# Design review: a minibinder against bacterial phosphohistidine phosphatase

Target sequence: MDLILWRHAEAQVLSSSGKGGADDDLQRALTAKGERQAARVAHWLNRHLADSTRILVSPAVRAQQTAEALGRPFKTVAALAPGGTVQGLLEVARWPRGVEPVLVVGHQPTLGQVAAELLAGVDQSWAVKKAAVWWLRHRERDGAAQVTLQAVVSADFA

Starting binder: DEVKTIKFKYKDIPVIGYMDLEKEEGGKYDAEVLFQDAKTGKVIVALELIFDSKEEAYKLFNKAKKRAKEIIDSQ

Computed backbone of the complex, before any changes:
């Protein structure tokens, strides 16, 4: 089973007031640079994603706009919102025994925590760059689970 | 690029604090800061700001921690 982690592209920042409520944060849209990042990475993803891929997207505007660059149908999933848990992500993805590949468009720290847990079995927060893709694969051989990193793609290299 | 994570308990609420600090062209720093209930995932503080230095970003992180405690106190 493939789990493809995609961090939303660069978004507009809130003011320095430090009063960013949850609703104001959810409404932050992509910058012009963020739109270009999303388009570049979406172009790469469209060459490699299976047609059967389930696409699950955070309700945050920046994640919605990132996913829209694919031009494919997707589902908005509340569990993927900012602050979503590792377990919440893995449950909605049906990891590791789901039939279809899954693309998740989401946020830090959750994406880096998923990568650390699945690849290394550690409770850590790994850095995932804005717009970057981390492509993971689960295989079971002789009752032993194996998770491998198939690709990491950033907007600069897409 | 730098990731800082802290975990603490405040009034029986397990809190995780996170800062993603990215250095941009022109020597500025993009700091994304998040504090949340580690059990439920509820967002307490979420913000992203641009600074001239890492020191300013760390000062923001400390202020955001205090703000997260104040929000918990008000509930």
């Amino acid at each position: 089973m493939d789990l493809i982690l995609w961090r939303h592209a660069e978004a507009q920042v809130l003011s320095s007031s430090g009063k960013g409520g949850a609703d104001d944060d959810l409404q932050r849209a992509l910058t012009a640079k963020g739109e270009r990042q999303a388009a570049r990475v979406a172009h790469w993803l469209n060459r490699h994603l299976a047609d059967s891929t389930r696409i699950l997207v955070s309700p945050a505007v920046r994640a919605q706009q990132t996913a829209e660059a694919l031009g494919r149908p997707f589902k908005t999933v509340a569990a993927l919102a900012p602050g979503g848990t590792v377990q919440g992500l893995l449950e909605v993805a049906r990891w590791p025994r789901g039939v279809e590949p899954v693309l998740v468009v989401g946020h830090q720290p959750t994406l880096g925590q998923v990568a650390a847990e699945l690849l290394a079995g550690v409770d850590q927060s790994w850095a995932v760059k804005k717009a970057a893709v981390w492509w993971l694969r689960h295989r079971e051989r002789d009752g032993a689970a194996q998770v491998t990193l198939q690709a990491v793609v950033s907007a600069d290299f897409a | 690029d730098e990731v800082k994570t802290i975990k603490f308990k405040y009034k029986d609420i397990p809190v995780i604090g996170y800062m993603d600090l990215e250095k941009e062209e022109g020597g500025k720093y993009d700091a994304e800061v998040l504090f949340q209930d580690a059990k439920t995932g509820k967002v307490i503080v979420a913000l992203e700001l641009i600074f001239d230095s890492k020191e300013e970003a760390y000062k923001l992180f400390n202020k955001a921690k205090k703000r997260a405690k104040e929000i918990i106190d008000s509930q």

All structures and binding outcomes here were computed, not measured.

## Step 1: D30A and E48R

The starting binder had no reliable docking position, so its strand residues D30 and E48 had no assignable partners. After D30A and E48R, predicted affinity was lower, and the start remained the current lead. The variant did not dock reliably either, leaving the decline unexplained.

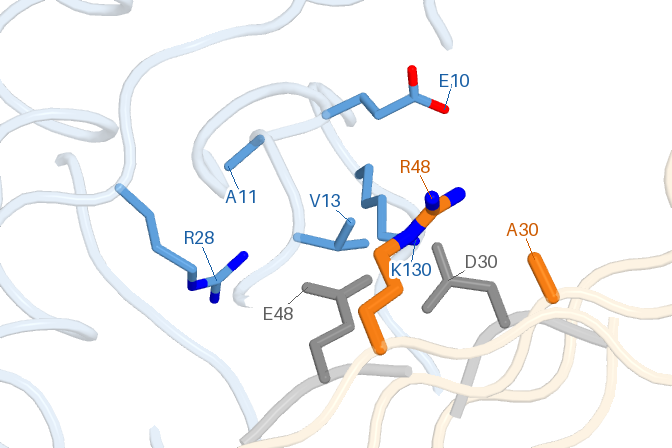
D30A and E48R, with old side chains gray, new ones orange, and target residues including R28 and K130 blue. Only one of the repeated predictions is pictured each time, with dashes for its possible hydrogen bonds; only those that persist from model to model count as bonds in the text.

## Step 2: L47G and L60Y

Binder L47 (strand 4) and L60 (helix) likewise lacked defined partners. Following L47G and L60Y, the binder was predicted to bind far more strongly, and both changes were kept. It now docked, although G47 only grazed target L14 and D25 and Y60 made no consistent contact. Removing the bulk at 47 may have allowed a closer approach, but neither change was tested alone.

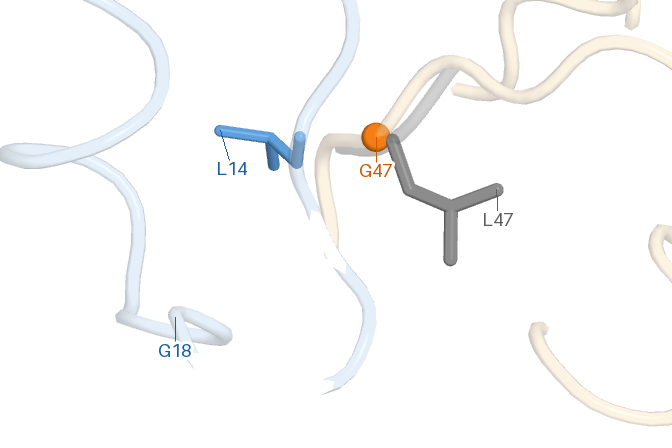
L47G beside target L14 and G18.

## Step 3: D1N and D20P

Binder D1 formed a salt bridge with target K129, while D20 (strand 2) paired with target R7 and hydrogen-bonded to Q108. With D1N and D20P, the modelled binder bound less readily, and neither was kept. Both salt bridges vanished, a plausible cause, and proline generally suits strands poorly.

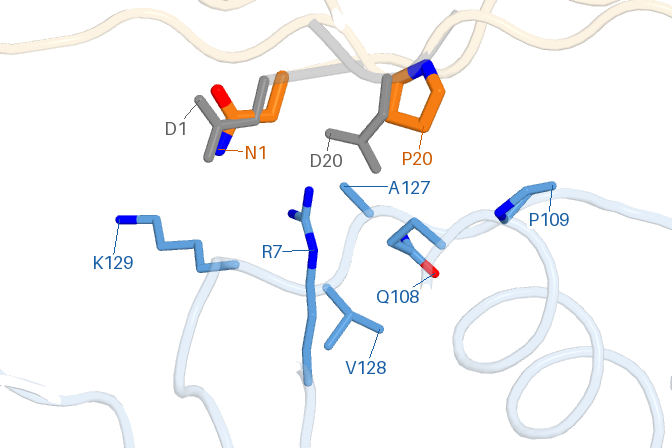
D1N and D20P near target R7, Q108 and K129.

## Step 4: Y18V and D20E

Along strand 2 from D20, binder Y18 rested on target P109 and hydrogen-bonded to Q113. Y18V with D20E was predicted to bind far more loosely than the current lead. E20 preserved the aspartate's contacts, whereas V18 lost the Q113 bond, suggesting that the tyrosine's reach and hydroxyl mattered.

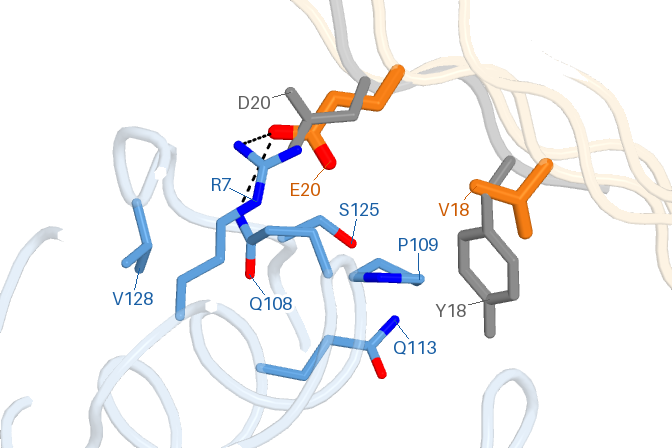
Y18V and D20E near target R7, P109 and Q113.

## Step 5: I50F and N62D

Binder I50 (strand 4) lay against target V13; helix residue N62 had no regular partner. I50F and N62D raised predicted binding strength and entered the current lead. F50 reached target E10 as well as V13, and binder L49 also met V13. With D62 still unengaged, the broader ring was the likelier contributor.

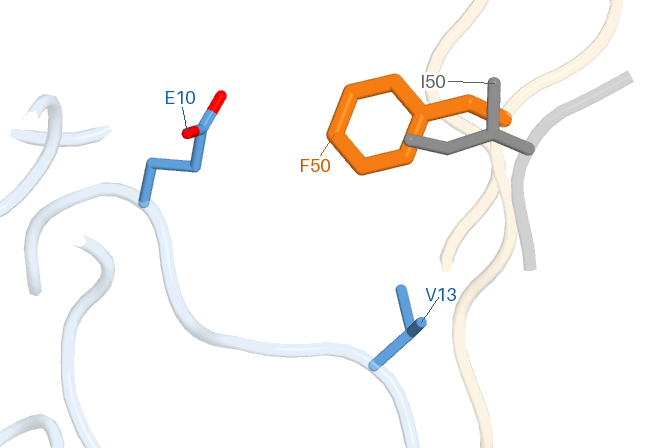
I50F beside target E10 and V13.

## Step 6: Q36N and A64S

Binder Q36 (strand 3) hydrogen-bonded to the target's G83 backbone; helix residue A64 made no lasting contact. The Q36N/A64S variant performed far worse than the current lead in prediction. N36 still touched G83 but was probably too short for the bond. Binder Y18 and D20 lost their hydrogen bonds too.

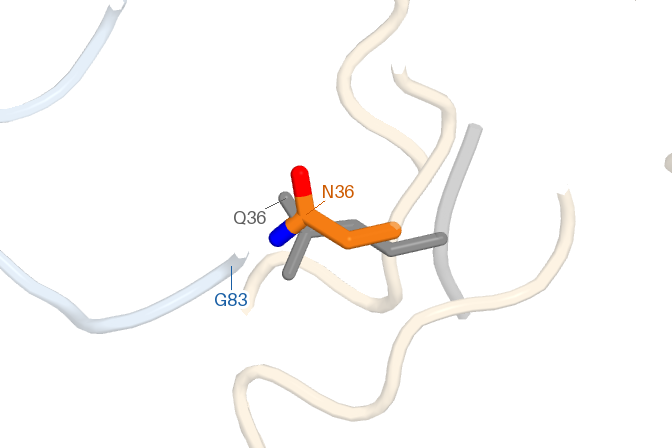
Q36N beside target G83.

## Step 7: D20E and Q36F

Binder D20 held target R7 and Q108, and Q36 held target G83. After D20E and Q36F, computed affinity was far lower. No dependable complex emerged. Phenylalanine cannot supply glutamine's hydrogen bond, though the longer acid may also have hurt.

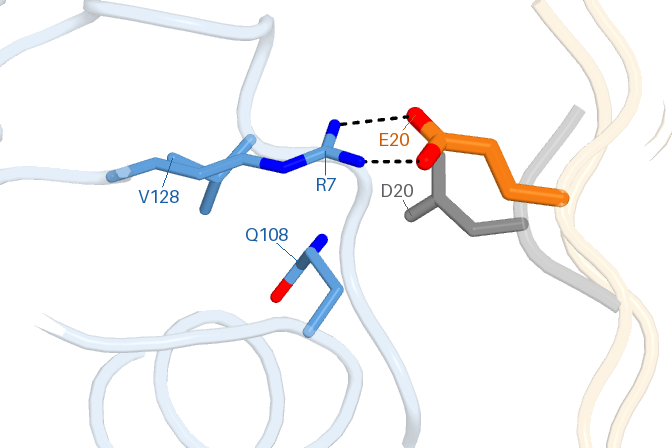
D20E near target R7, Q108 and V128.

## Step 8: V45T and R67W

Binder V45 (strand 4) had no stable contact, and helix residue R67 only brushed target K19. Following V45T and R67W, predicted binding was far stronger, and both joined the current lead. T45 hydrogen-bonded to the target backbone at G18 and G21, W67 lay against target G18 and K19, and binder Y60 now bonded to target S17. Glycine-rich loops expose their backbone, which probably suited both a hydroxyl and a flat ring.

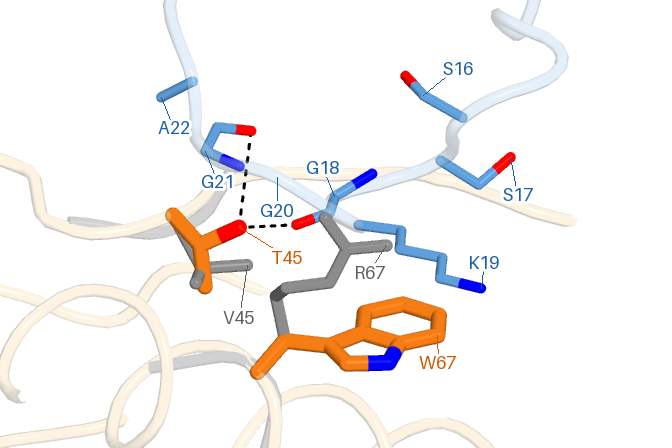
V45T and R67W along target S16 to A22.

## Step 9: E22Q and L49G

Binder E22 (strand 2) paired with target R7 and bonded to the K130 backbone; L49 (strand 4) touched target S17. With E22Q and L49G, the modelled binder bound about as before, so the current lead stayed. Q22 bonded to the target's V128 backbone, perhaps offsetting the lost salt bridge, while G49 just skimmed target V13.

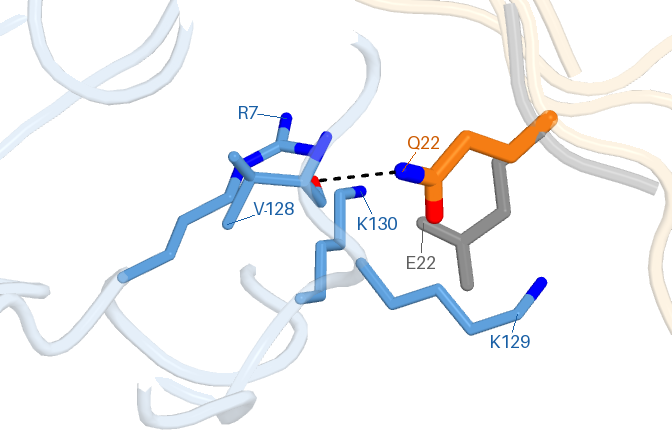
E22Q near target R7, V128 and K130.

## Step 10: T5L and W67Y

Binder T5 (strand 1) grazed target S125, and W67 covered target G18 and K19. T5L with W67Y was predicted to bind far more loosely. The binder shifted, L5 made only glancing contacts, and Y67 retained just K19. The smaller ring may have covered too little of the loop.

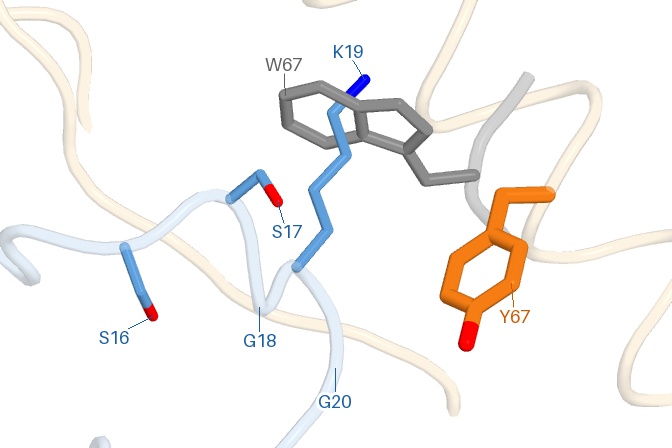
W67Y beside target G18 and K19.

## Step 11: D1Y and E48Y

Binder D1 paired with target K129, and E48 (strand 4) with target R28 and K130. D1Y and E48Y sharply reduced expected binding strength. The binder could no longer be placed reliably, plausibly because neutral rings could not replace those salt bridges.

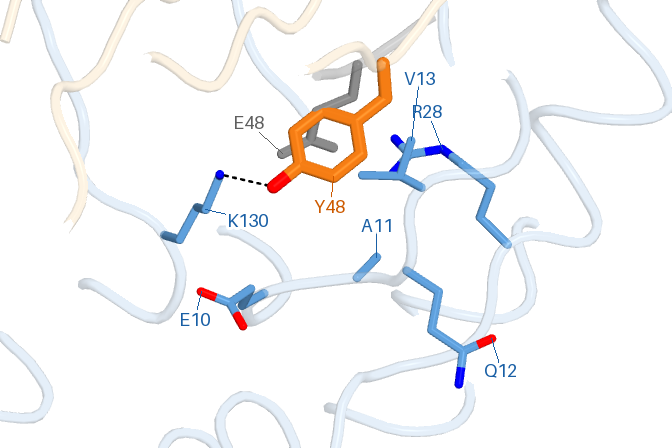
E48Y near target V13, R28 and K130.

## Step 12: D20W and L49R

Binder D20 engaged target R7 and Q108, and L49 met target S17. The D20W/L49R variant was predicted to perform worse than the current lead. W20 spread over target Q108, P109, S125 and A127, and R49 bonded to the target's S15 backbone. These gains apparently did not repay the aspartate's lost polar contacts.

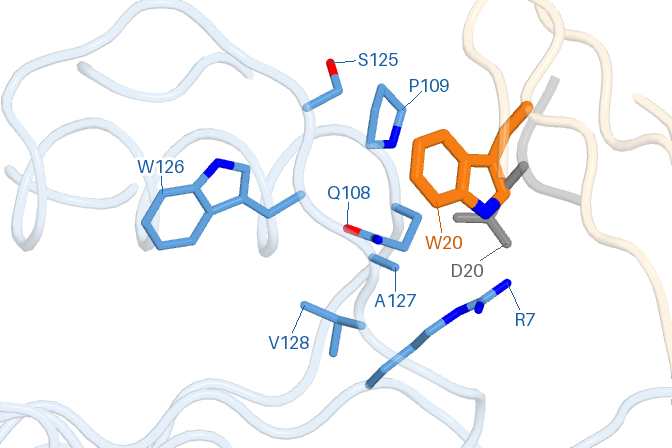
D20W near target R7, Q108, P109 and A127.

## Step 13: T5R and D20H

Binder T5 scarcely reached target S125, while D20 paired with target R7. After T5R and D20H, predicted affinity was far lower. R5 gained a salt bridge to target D123 and H20 kept the bond to target Q108, but its R7 pairing was gone, again pointing to the charge at 20.

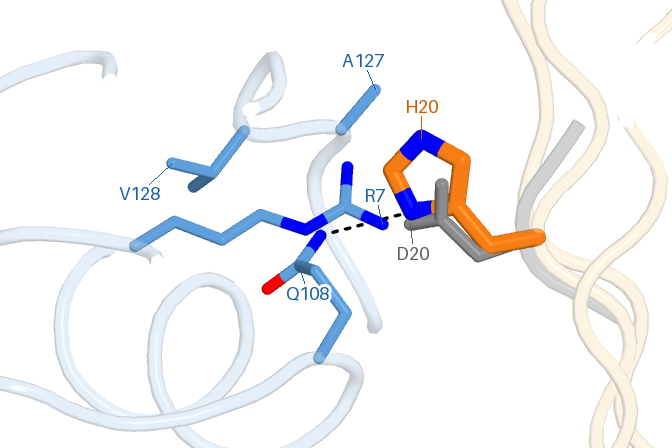
D20H near target R7, Q108 and A127.

## Step 14: E2D and E22K

Binder E2 (strand 1) brushed target A127; E22 contacted target R7, K129 and K130. Following E2D and E22K, modelled binding was far weaker. Docking became uncertain. Since neutral Q22 had been tolerated, repulsion between lysine and these basic residues seemed likely.

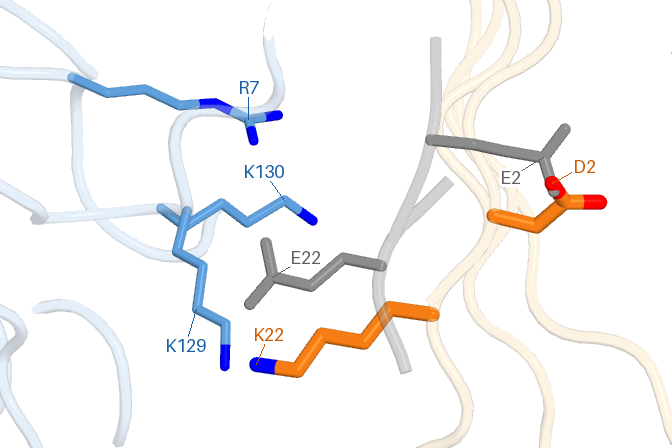
E2D and E22K with target R7, K129 and K130.

## Step 15: A46G and F50M

On strand 4, binder A46 sat against target D25, and F50 against target E10 and V13. With A46G and F50M, the binder was expected to bind far less readily. G46 only grazed target G20 and M50 had no consistent partner, so both probably sacrificed useful packing.

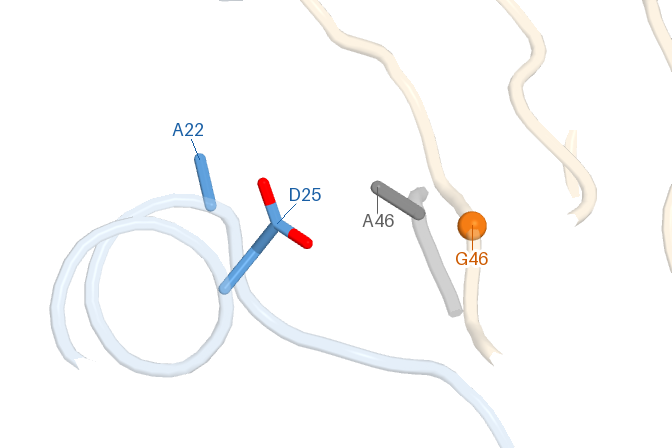
A46G beside target A22 and D25.

## Step 16: E2Q and V3A

On strand 1, binder E2 skimmed target A127 and V3 rested on target S125. E2Q with V3A gave far looser predicted binding. Q2 disengaged, A3 hardly reached S125, and binder Y18, D20 and E22 lost hydrogen bonds. Valine may have helped seat the neighbouring strand.

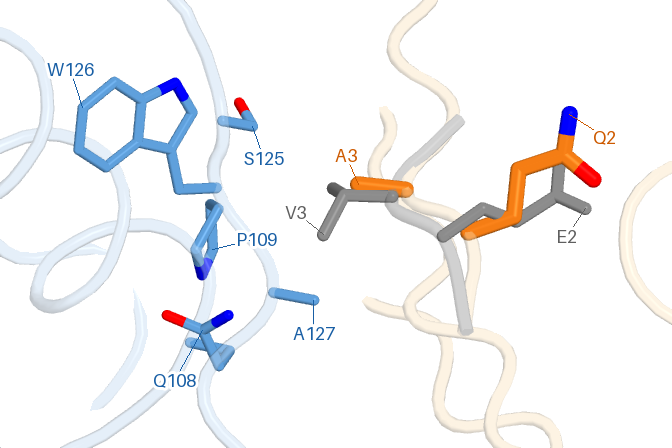
E2Q and V3A near target S125 and A127.

## Step 17: L34E and F50I

Binder L34 (strand 3) lightly touched target G83 and P109; F50 covered target E10 and V13. L34E and F50I greatly weakened computed binding. E34 bonded to the G83 backbone but approached acidic target D25, and I50 lost contact. Both repulsion and reduced packing may have contributed.

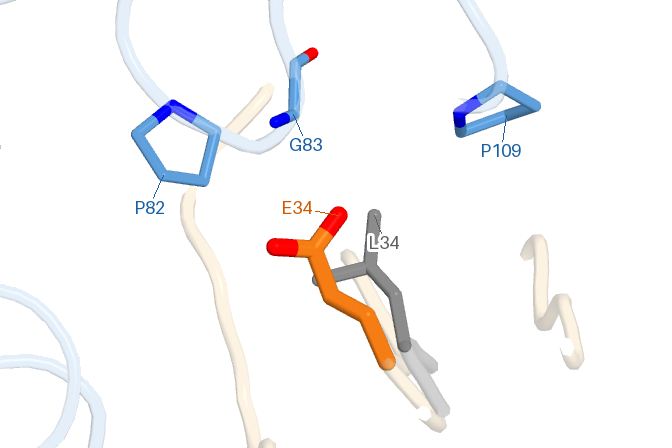
L34E near target P82, G83 and P109.

## Step 18: D20L and E32V

Binder D20 paired with target R7, and E32 (strand 3) with target R7, R28 and R62. The D20L/E32V variant fared far worse in prediction. Those salt bridges disappeared and the binder shifted, probably because hydrophobic side chains could not balance the clustered arginines.

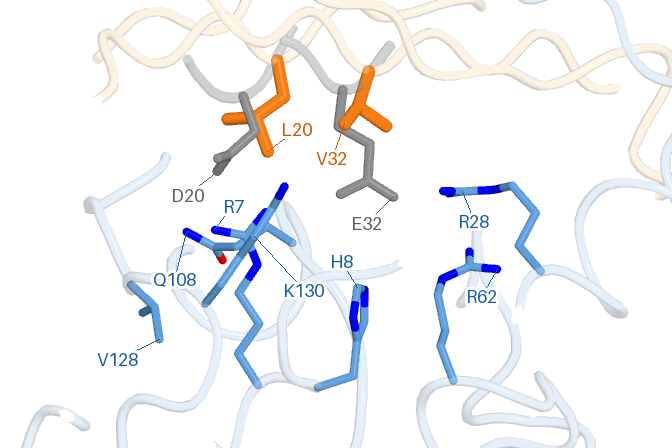
D20L and E32V near target R7, R28 and R62.

## Step 19: F50I and W67R

Binder F50 lay on target E10 and V13, and W67 on target G18 and K19. After the reversions F50I and W67R, predicted affinity was far lower. I50 retained only V13 and R67 left the loop, consistent with a benefit from aromatic packing.

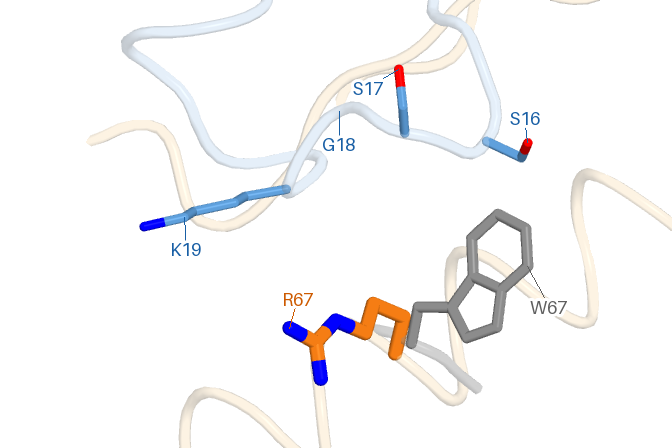
W67R beside target S16 to K19.

## What the target wants

The best design carried V45T, L47G, I50F, L60Y, N62D and R67W, and was predicted to bind far better than the start, with a confidently modelled interface.

Final binder: DEVKTIKFKYKDIPVIGYMDLEKEEGGKYDAEVLFQDAKTGKVITAGELFFDSKEEAYKYFDKAKKWAKEIIDSQ

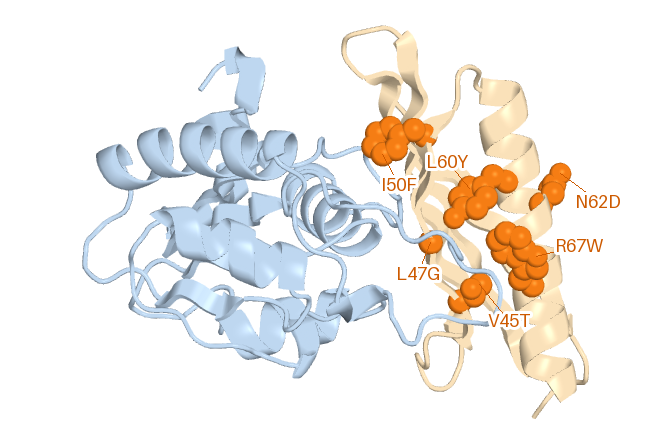
The final complex, with the target pale blue, the binder pale orange and changed side chains as orange spheres.

The predictions favor acids at binder positions 20, 32 and 48, facing the basic patch of target R7, R28, R62 and K130, and at position 1, facing target K129. No variant replacing D20 matched the current lead, whereas position 22 tolerated glutamine.

Around that centre, they favor hydrogen bonds from binder Y18, Q36, T45 and Y60, a tryptophan at 67 against the target's glycine-rich loop, and phenylalanine at 50 over target V13. Compact packing from binder V3 and A46, and glycine at 47, also appear useful.

They disfavor positive charge at binder 22 or 48, an acid at 34 near target D25, and smaller side chains at 18, 36, 50 or 67. Because every change came paired with another, these single-position preferences remain inferences.